Engineer: The site's landmark is a phenylalanine in a target loop, with nanobody framework and CDR side chains gathered around it. The target is a CHC2 zinc finger domain-containing protein from Bacillaceae: MYYPKEKINEAKAQFNLAVYIEQRTGSRAVRAGQGYFINPCPFCGHKNHFFVNEDKGLFRSFSPNCDYVSGDIITFIEKYEQVSRKEALYRFMEMVTSNMSKSI

The starting nanobody is: DVQLVESGGGLVHPGGSLRLSCAASGRIDNTDIMGWFRQAPGKDREFVAAIGWSGGSAYYADSVQGRFTISRDNDKNSVYLQMNSLKPEDTAVYYCAAFDFTIEDGEYYAKTYWGRGTQVTVSS

The predicted pose of the binder on its target:
Amino acid sequence: MYYPKEKINEAKAQFNLAVYIEQRTGSRAVRAGQGYFINPCPFCGHKNHFFVNEDKGLFRSFSPNCDYVSGDIITFIEKYEQVSRKEALYRFMEMVTSNMSKSI
Amino acid sequence: DVQLVESGGGLVHPGGSLRLSCAASGRIDNTDIMGWFRQAPGKDREFVAAIGWSGGSAYYADSVQGRFTISRDNDKNSVYLQMNSLKPEDTAVYYCAAFDFTIEDGEYYAKTYWGRGTQVTVSS
Repeated sequence: MYYPKEKINEAKAQFNLAVYIEQRTGSRAVRAGQGYFINPCPFCGHKNHFFVNEDKGLFRSFSPNCDYVSGDIITFIEKYEQVSRKEALYRFMEMVTSNMSKSI
Repeated sequence: DVQLVESGGGLVHPGGSLRLSCAASGRIDNTDIMGWFRQAPGKDREFVAAIGWSGGSAYYADSVQGRFTISRDNDKNSVYLQMNSLKPEDTAVYYCAAFDFTIEDGEYYAKTYWGRGTQVTVSS
């Protein structure tokens, strides 16, 4: 399965990671400056260590309880859904291209 | 690569104060967040505080909220941790961390750099 890098990067740049995590996990995003704390942490259930940078579309855990997991939406799907990176990429691209197709 | 050097640790009595410094050198233009962690003997390394490198609010662990203050000085590529009202439970090695990205083939990869640590001992 292949997607051009330009398409993947365009999709990531427009994707709202904090909203996605909130909807997928039921955790609450609380704005803190230029990003969000997501509580409870989707991976370990503890508070005040899972942060989403809004501008970069990246998340970071500051806790050893979830092995300091960090990354973008592809990494989030990979780790949260426990799938390969290839499958995570496929799921992400199917999700965003399906939504764009519905707009037309 | 980023190199981090902590300083300012020491021995203090309960209720005392210390100020930790972390000087970053090397390529920091990909650094997103800098922060402080600590590790007590026989325990896992735990988050203490973080601050956005290009702005934004500071974030604190519940156990230090209201007692510790993280700050940064971009001109000196440094972050600081002001520790007030210190307790014996704050005794640990304190590590500075930088949360960076590398860019390979147009993709972001998360990278973490750690300092060597500075000892803080709060003794009654």

Analyst: That phenylalanine is the target's F62. Numbering runs sequentially along each chain, with no antibody scheme. All structures and outcomes here are computed, and none has been confirmed by experiment.

Engineer: The start is our reference. How is the bound state affected by these CDR3 substitutions together: F to L at position 99, T to W at 102, Y to W at 108 and T to Q at 112?

Analyst: It is predicted to be greatly stabilised, so this variant becomes the reference. W108 lies against target L58, S70, G71 and D72, where tyrosine had no steady contact. Q112 hydrogen-bonds to R60, which threonine only grazed, and packs on F62 and Y68. L99 adds target F51 to R60 and F62, while W102 merely brushes K56 and L58. Broader packing probably helps, but the pose also shifts, and no single substitution can take the credit.

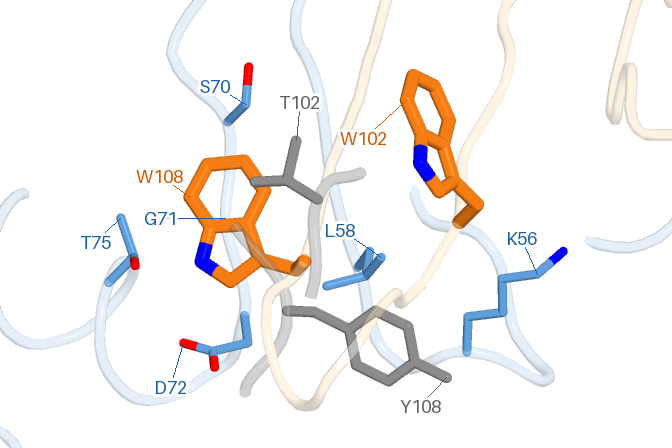
Y to W at 108 and T to W at 102 near target K56, L58 and S70 to D72, with old side chains gray, new ones orange and target residues blue. Only one of the repeated predictions is pictured each time, with dashes for its possible hydrogen bonds; the text follows the consensus of the predictions, so the two can differ.

Engineer: Is F to E at position 101, in CDR3, deleterious to binding?

Analyst: Yes, severely so in the prediction. The phenylalanine covers target F51, N53, L58, F59 and R60, and its backbone hydrogen-bonds to K56. With glutamate, no reliable pose emerges. Burying a charge against this partly hydrophobic patch is probably costly.

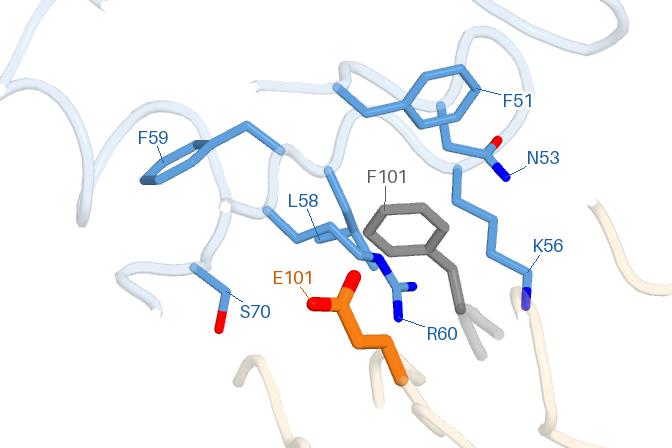
F to E at 101 near target F51, N53, L58 and R60.

Engineer: Do I to L at position 33, F to Y at 101 and K to Y at 111 undermine what the reference does well?

Analyst: Yes, the model has them undermining it badly, leaving the pose uncertain. In the reference, CDR1's I33 rests on target A32 and F51, while K111 only grazes R60. Different branching at 33 or a hydroxyl at 101 might spoil a close fit.

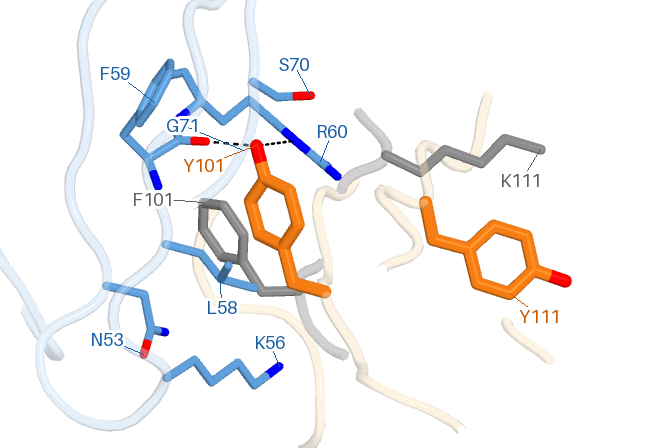
F to Y at 101 and K to Y at 111 near target L58, R60 and S70.

Engineer: Is the variant with S to H at position 57, Y to L at 59 and F to R at 101 worse at binding?

Analyst: Yes, it is predicted to be far worse, with no trustworthy pose. In CDR2, S57 normally pairs backbones with target G33, and Y59 packs on target V30, A32 and F37 while hydrogen-bonding to N39 and N48. Leucine has no hydroxyl to offer, and arginine again puts charge at 101. Either could contribute.

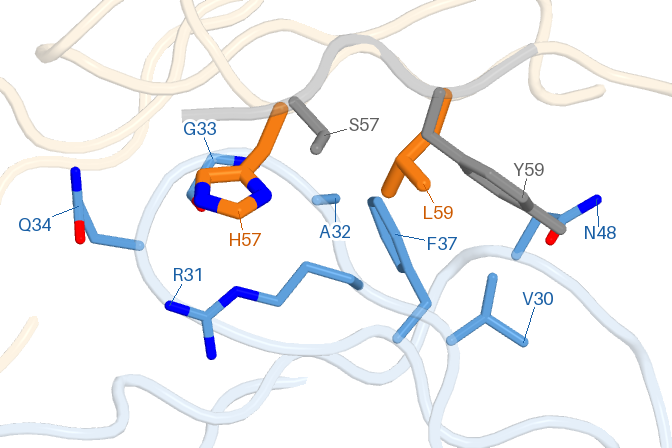
Y to L at 59 and S to H at 57, laid onto the earlier pose, near target V30 to Q34, F37 and N48.

Engineer: Does M to V at position 34, in CDR1, give a stronger or weaker binder?

Analyst: Stronger, by prediction, and it becomes the reference. Neither residue steadily touches the target, although binder E107 gains a salt bridge to target K5. The effect seems indirect, perhaps through how the loops are supported.

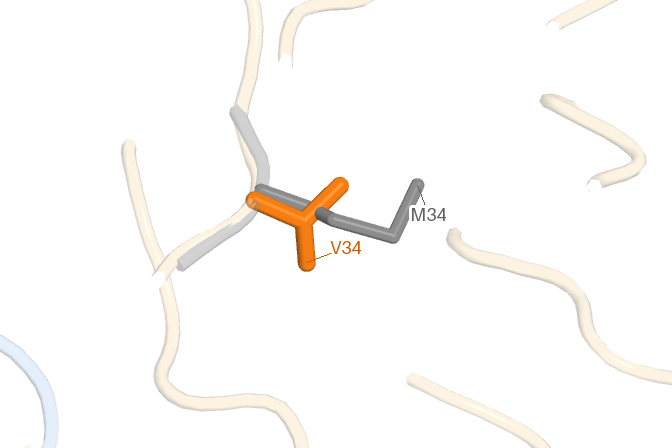
M to V at 34, with no target residue close enough to draw.

Engineer: What do G to D at position 52, Y to W at 59 and G to S at 106 do to the bound state?

Analyst: They heavily destabilise the modelled complex, which has no dependable pose. Binder G52 skims target G33, and G106 skims N9 and K12. Side chains there may crowd the interface, and tryptophan may not reproduce the hydrogen bonds of Y59.

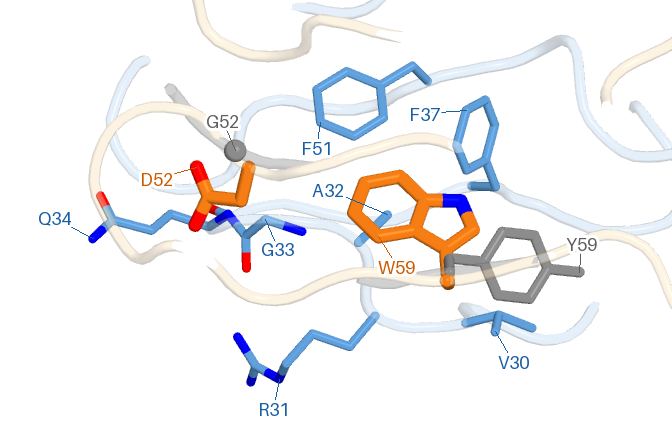
Y to W at 59 and G to D at 52, laid onto the earlier pose, near target A32, G33 and F37.

Engineer: Is A to S at position 98, at the base of CDR3, deleterious?

Analyst: Yes, the predicted loss is large, and the binder cannot be placed with confidence. The alanine only grazes target F62, so the contacts don't explain it.

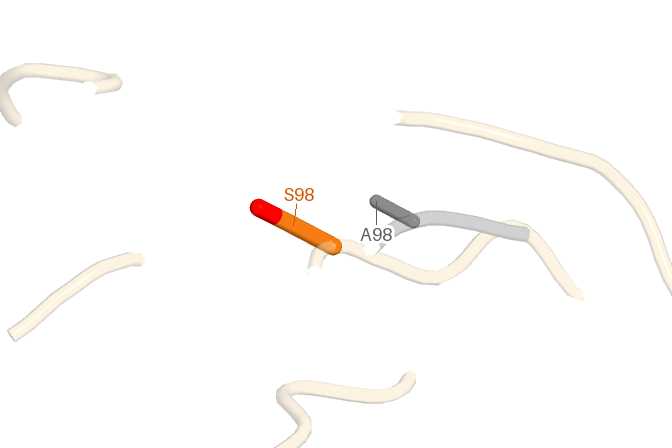
A to S at 98, with no target residue close enough to draw.

Engineer: Do N to R at position 30, A to S at 98 and F to L at 101 undermine the reference?

Analyst: No, they are predicted to build on it, and all three are carried forward. In CDR1, R30 makes a backbone hydrogen bond to target K56, where asparagine had no steady contact. L101 touches less than phenylalanine but keeps F51, L58 and its own backbone bond to K56. S98 still just grazes F62. That serine was harmful alone, so its effect evidently depends on context.

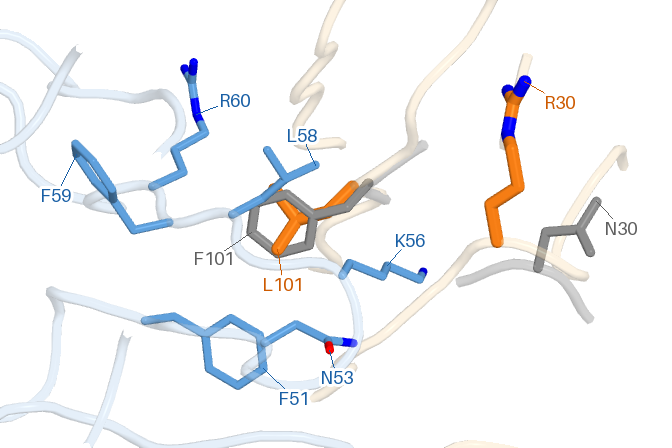
F to L at 101 and N to R at 30 near target F51, K56 and L58.

Engineer: Is the variant with L to D at position 101, W to Y at 108 and Q to I at 112 worse?

Analyst: Yes, much worse in the calculation, with no convincing pose. Aspartate brings charge to target F51 and L58, tyrosine offers a smaller ring, and isoleucine cannot hydrogen-bond to R60 through its side chain. Their shares can't be separated.

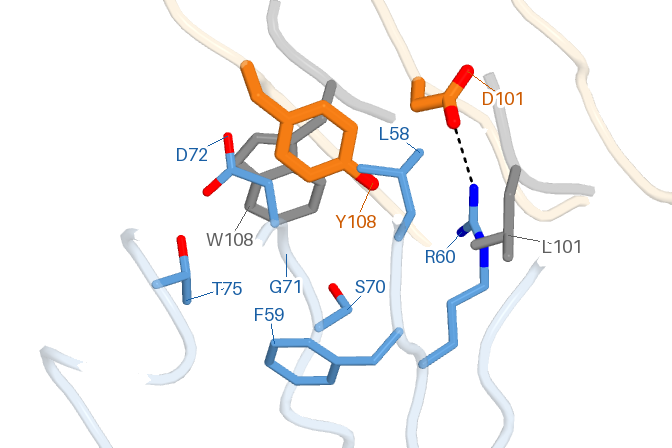
W to Y at 108 and L to D at 101 near target L58, R60 and S70 to D72.

Engineer: Stronger or weaker with D to S at position 29, L to F at 99, A to G at 110 and Q to D at 112?

Analyst: Much weaker, as modelled. D112 forms a salt bridge with target R60 but gives up packing on F62 and Y68. F99 loses F51, G110 loses R60, and position 29 stays out of steady contact. The charge pair apparently cannot repay the lost packing.

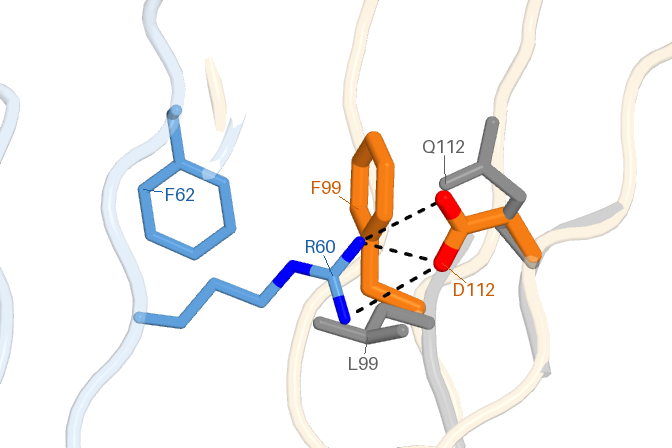
L to F at 99 and Q to D at 112 near target R60 and F62, with the old binder laid onto the new pose.

Engineer: How does the bound state respond to I to W at position 51, Y to G at 59 and G to T at 106?

Analyst: The prediction is a sharp destabilisation. Glycine at 59 only brushes target R31 and A32, surrendering the tyrosine's packing and hydrogen bonds, which is the likeliest cause. W51 grazes G33 as isoleucine did, and T106 picks up N9.

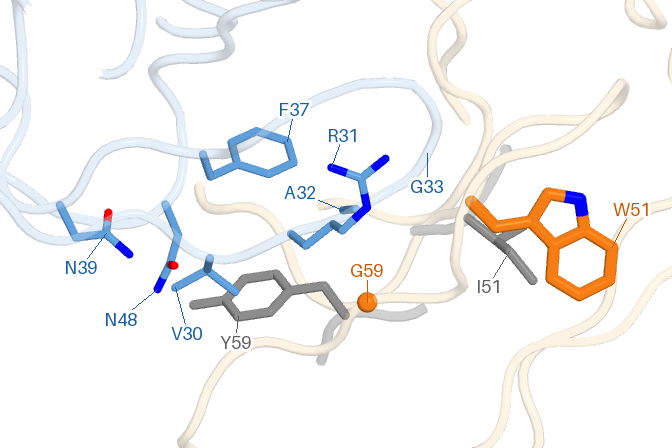
Y to G at 59 and I to W at 51 near target V30, A32, F37, N39 and N48.

Engineer: Is it deleterious to combine I to V at position 51, S to N at 54, Y to L at 59 and I to P at 103?

Analyst: Yes, predicted binding falls, though less steeply. L59 keeps target V30, A32 and F37 but loses the hydrogen bonds to N39 and N48, suggesting that the tyrosine's polar contacts matter too. Positions 51 and 54 remain marginal, and P103 adds K56 to its contact with L58.

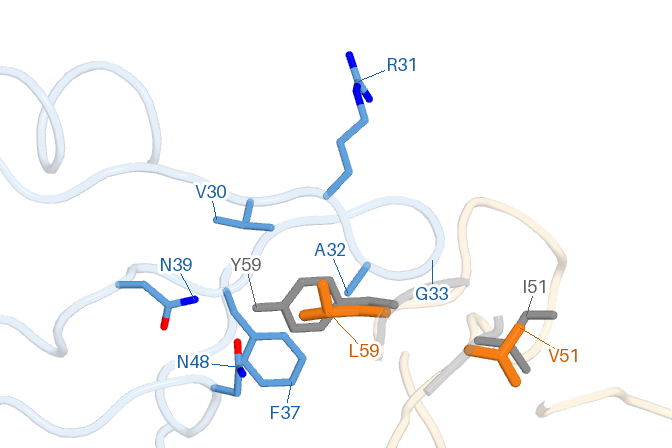
Y to L at 59 and I to V at 51 near target V30, A32, F37, N39 and N48.

Engineer: Do R to Y at position 30, D to L at 32 and I to K at 103 undermine the reference?

Analyst: Yes, seriously, according to the model, and the pose is unresolved. CDR1's D32 hydrogen-bonds to target N53 and forms a salt bridge with K56, neither possible for a leucine side chain. Lysine at 103 also places charge by hydrophobic L58.

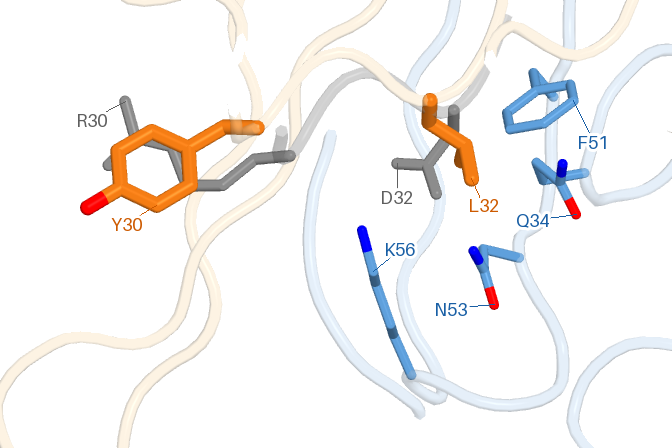
D to L at 32 and R to Y at 30, laid onto the earlier pose, near target Q34, N53 and K56.

Engineer: Is the variant with R to L at position 30, G to T at 56 and A to H at 97 worse?

Analyst: Yes, computed binding is far poorer, and no credible pose remains. Binder G56 skims target G33 and Q34, and A97 skims F62, so larger residues may not fit. R30's bond involves backbone, leaving leucine's role unclear.

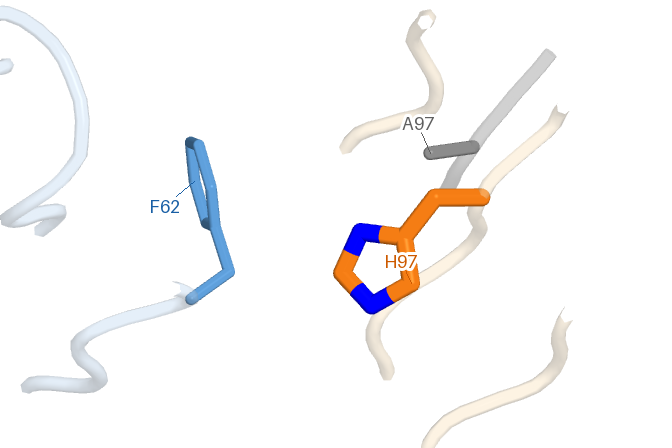
A to H at 97 near target F62.

Engineer: Stronger or weaker with I to E at position 33, L to E at 99 and I to W at 103?

Analyst: Far weaker by prediction, without a settled pose. Binder I33 and L99 both lean on target F51 and F62, an aromatic surface that probably suits glutamate poorly. Tryptophan also adds bulk where I103 meets L58.

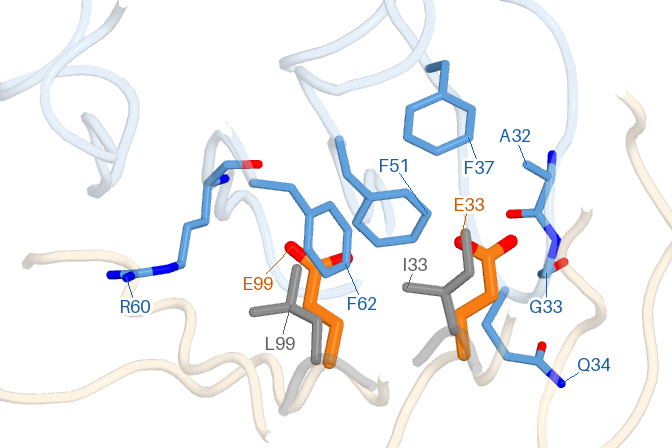
I to E at 33 and L to E at 99, laid onto the earlier pose, near target F37, F51, R60 and F62.

Engineer: How would you describe the bound state with G to A at position 52, S to A at 98, W to Y at 108 and A to S at 110?

Analyst: Greatly destabilised in the model, despite new hydrogen bonds from Y108 to the target's S70 backbone and from S110 to R60 and S70. Y108 trades D72 for T75, A52 barely reaches the target, and A98 leaves F62. Elsewhere, L99 loses target F51 and I33 loses A32, so lost packing may outweigh the polar gains.

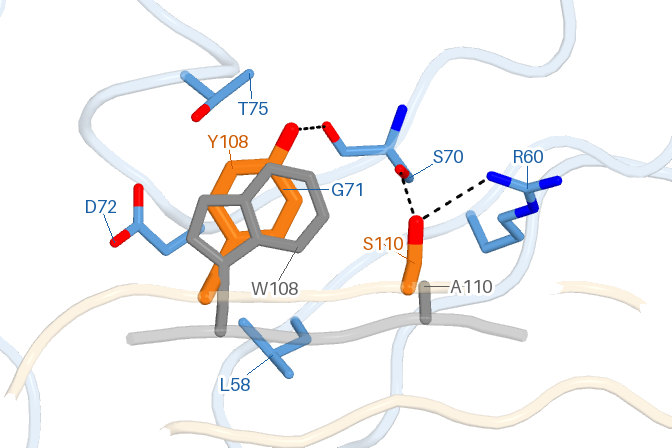
W to Y at 108 and A to S at 110 near target R60, S70, D72 and T75.

Engineer: Are S to A at position 98, L to F at 101, W to Y at 108 and Q to T at 112 deleterious together?

Analyst: Yes, the expected penalty is large. T112 keeps a hydrogen bond to target R60 but no longer reaches F62 or Y68. Y108 loses D72, A98 leaves F62, and F101 touches N53 and R60 but drops F51 and the backbone bond to K56. Thinner coverage of the aromatics is a plausible cause.

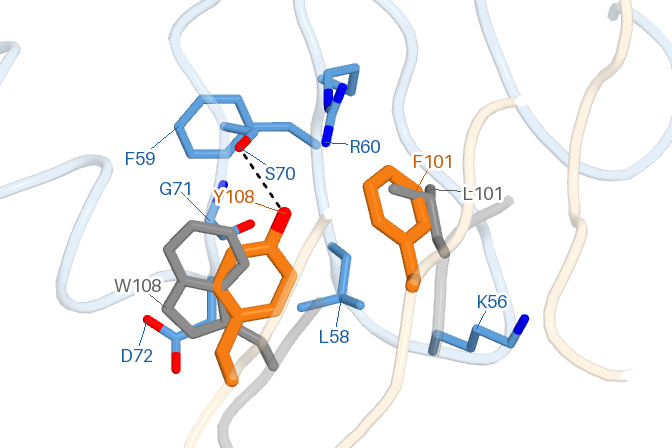
L to F at 101 and W to Y at 108 near target K56, L58, R60 and S70 to D72.

Engineer: Do L to F at position 99, W to P at 102, W to Y at 108 and A to N at 110 undermine the reference?

Analyst: Yes, predicted binding drops sharply and the placement is doubtful. W102 barely meets target L58, but proline could reshape CDR3, while the other substitutions alter residues packed on F51, R60 and S70.

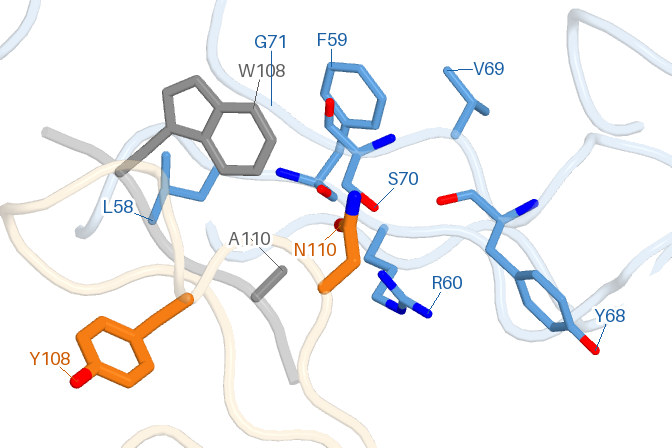
W to Y at 108 and A to N at 110, laid onto the earlier pose, near target L58, R60 and S70.

Engineer: Is the variant with D to Q at position 105, in CDR3, worse?

Analyst: No, it is predicted to be about equivalent, and the reference stays. Aspartate's starting salt bridge with target K5 has already faded to a graze, so glutamine, with no steady contact, gives up little.

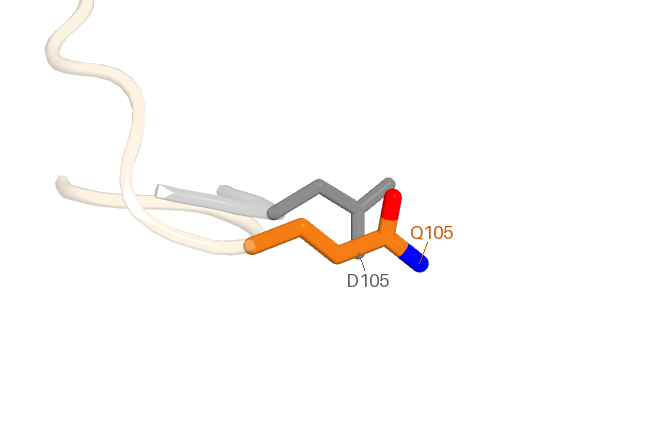
D to Q at 105, with no target residue close enough to draw.

Engineer: Which design is best overall?

Analyst: The reference with R30, V34, S98, L99, L101, W102, W108 and Q112. It has a confident interface and is predicted to bind far better than the start: DVQLVESGGGLVHPGGSLRLSCAASGRIDRTDIVGWFRQAPGKDREFVAAIGWSGGSAYYADSVQGRFTISRDNDKNSVYLQMNSLKPEDTAVYYCASLDLWIEDGEWYAKQYWGRGTQVTVSS

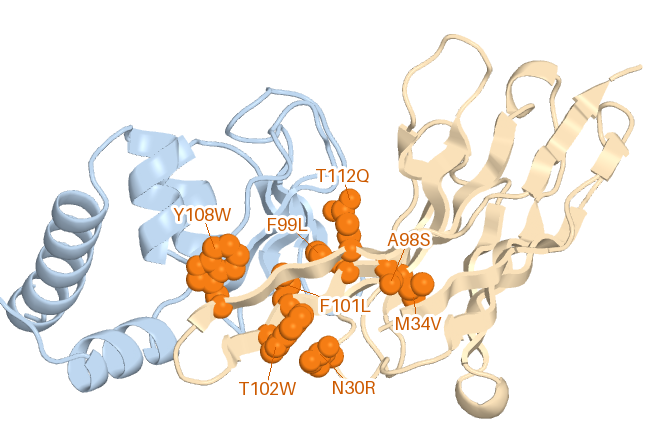
The final complex, with the target pale blue, the binder pale orange and side chains that differ from the start as orange spheres.

Engineer: What does this target want from a binder?

Analyst: The predictions favor hydrophobic side chains at binder positions 33, 99 and 101, covering target F51, L58 and F62. Around them, they favor tryptophan at 108 against S70 to D72, glutamine at 112 to bond with R60 while packing on F62 and Y68, aspartate at 32 for N53 and K56, and tyrosine at 59 for both packing and hydrogen bonds. Valine at 34 seems to help indirectly. They disfavor charge at 101, probably also at 33 and 99, larger residues at 52, 56 and 97, and polar contacts bought at the expense of packing. Most of these preferences come from combined substitutions, so they are less certain for any one position.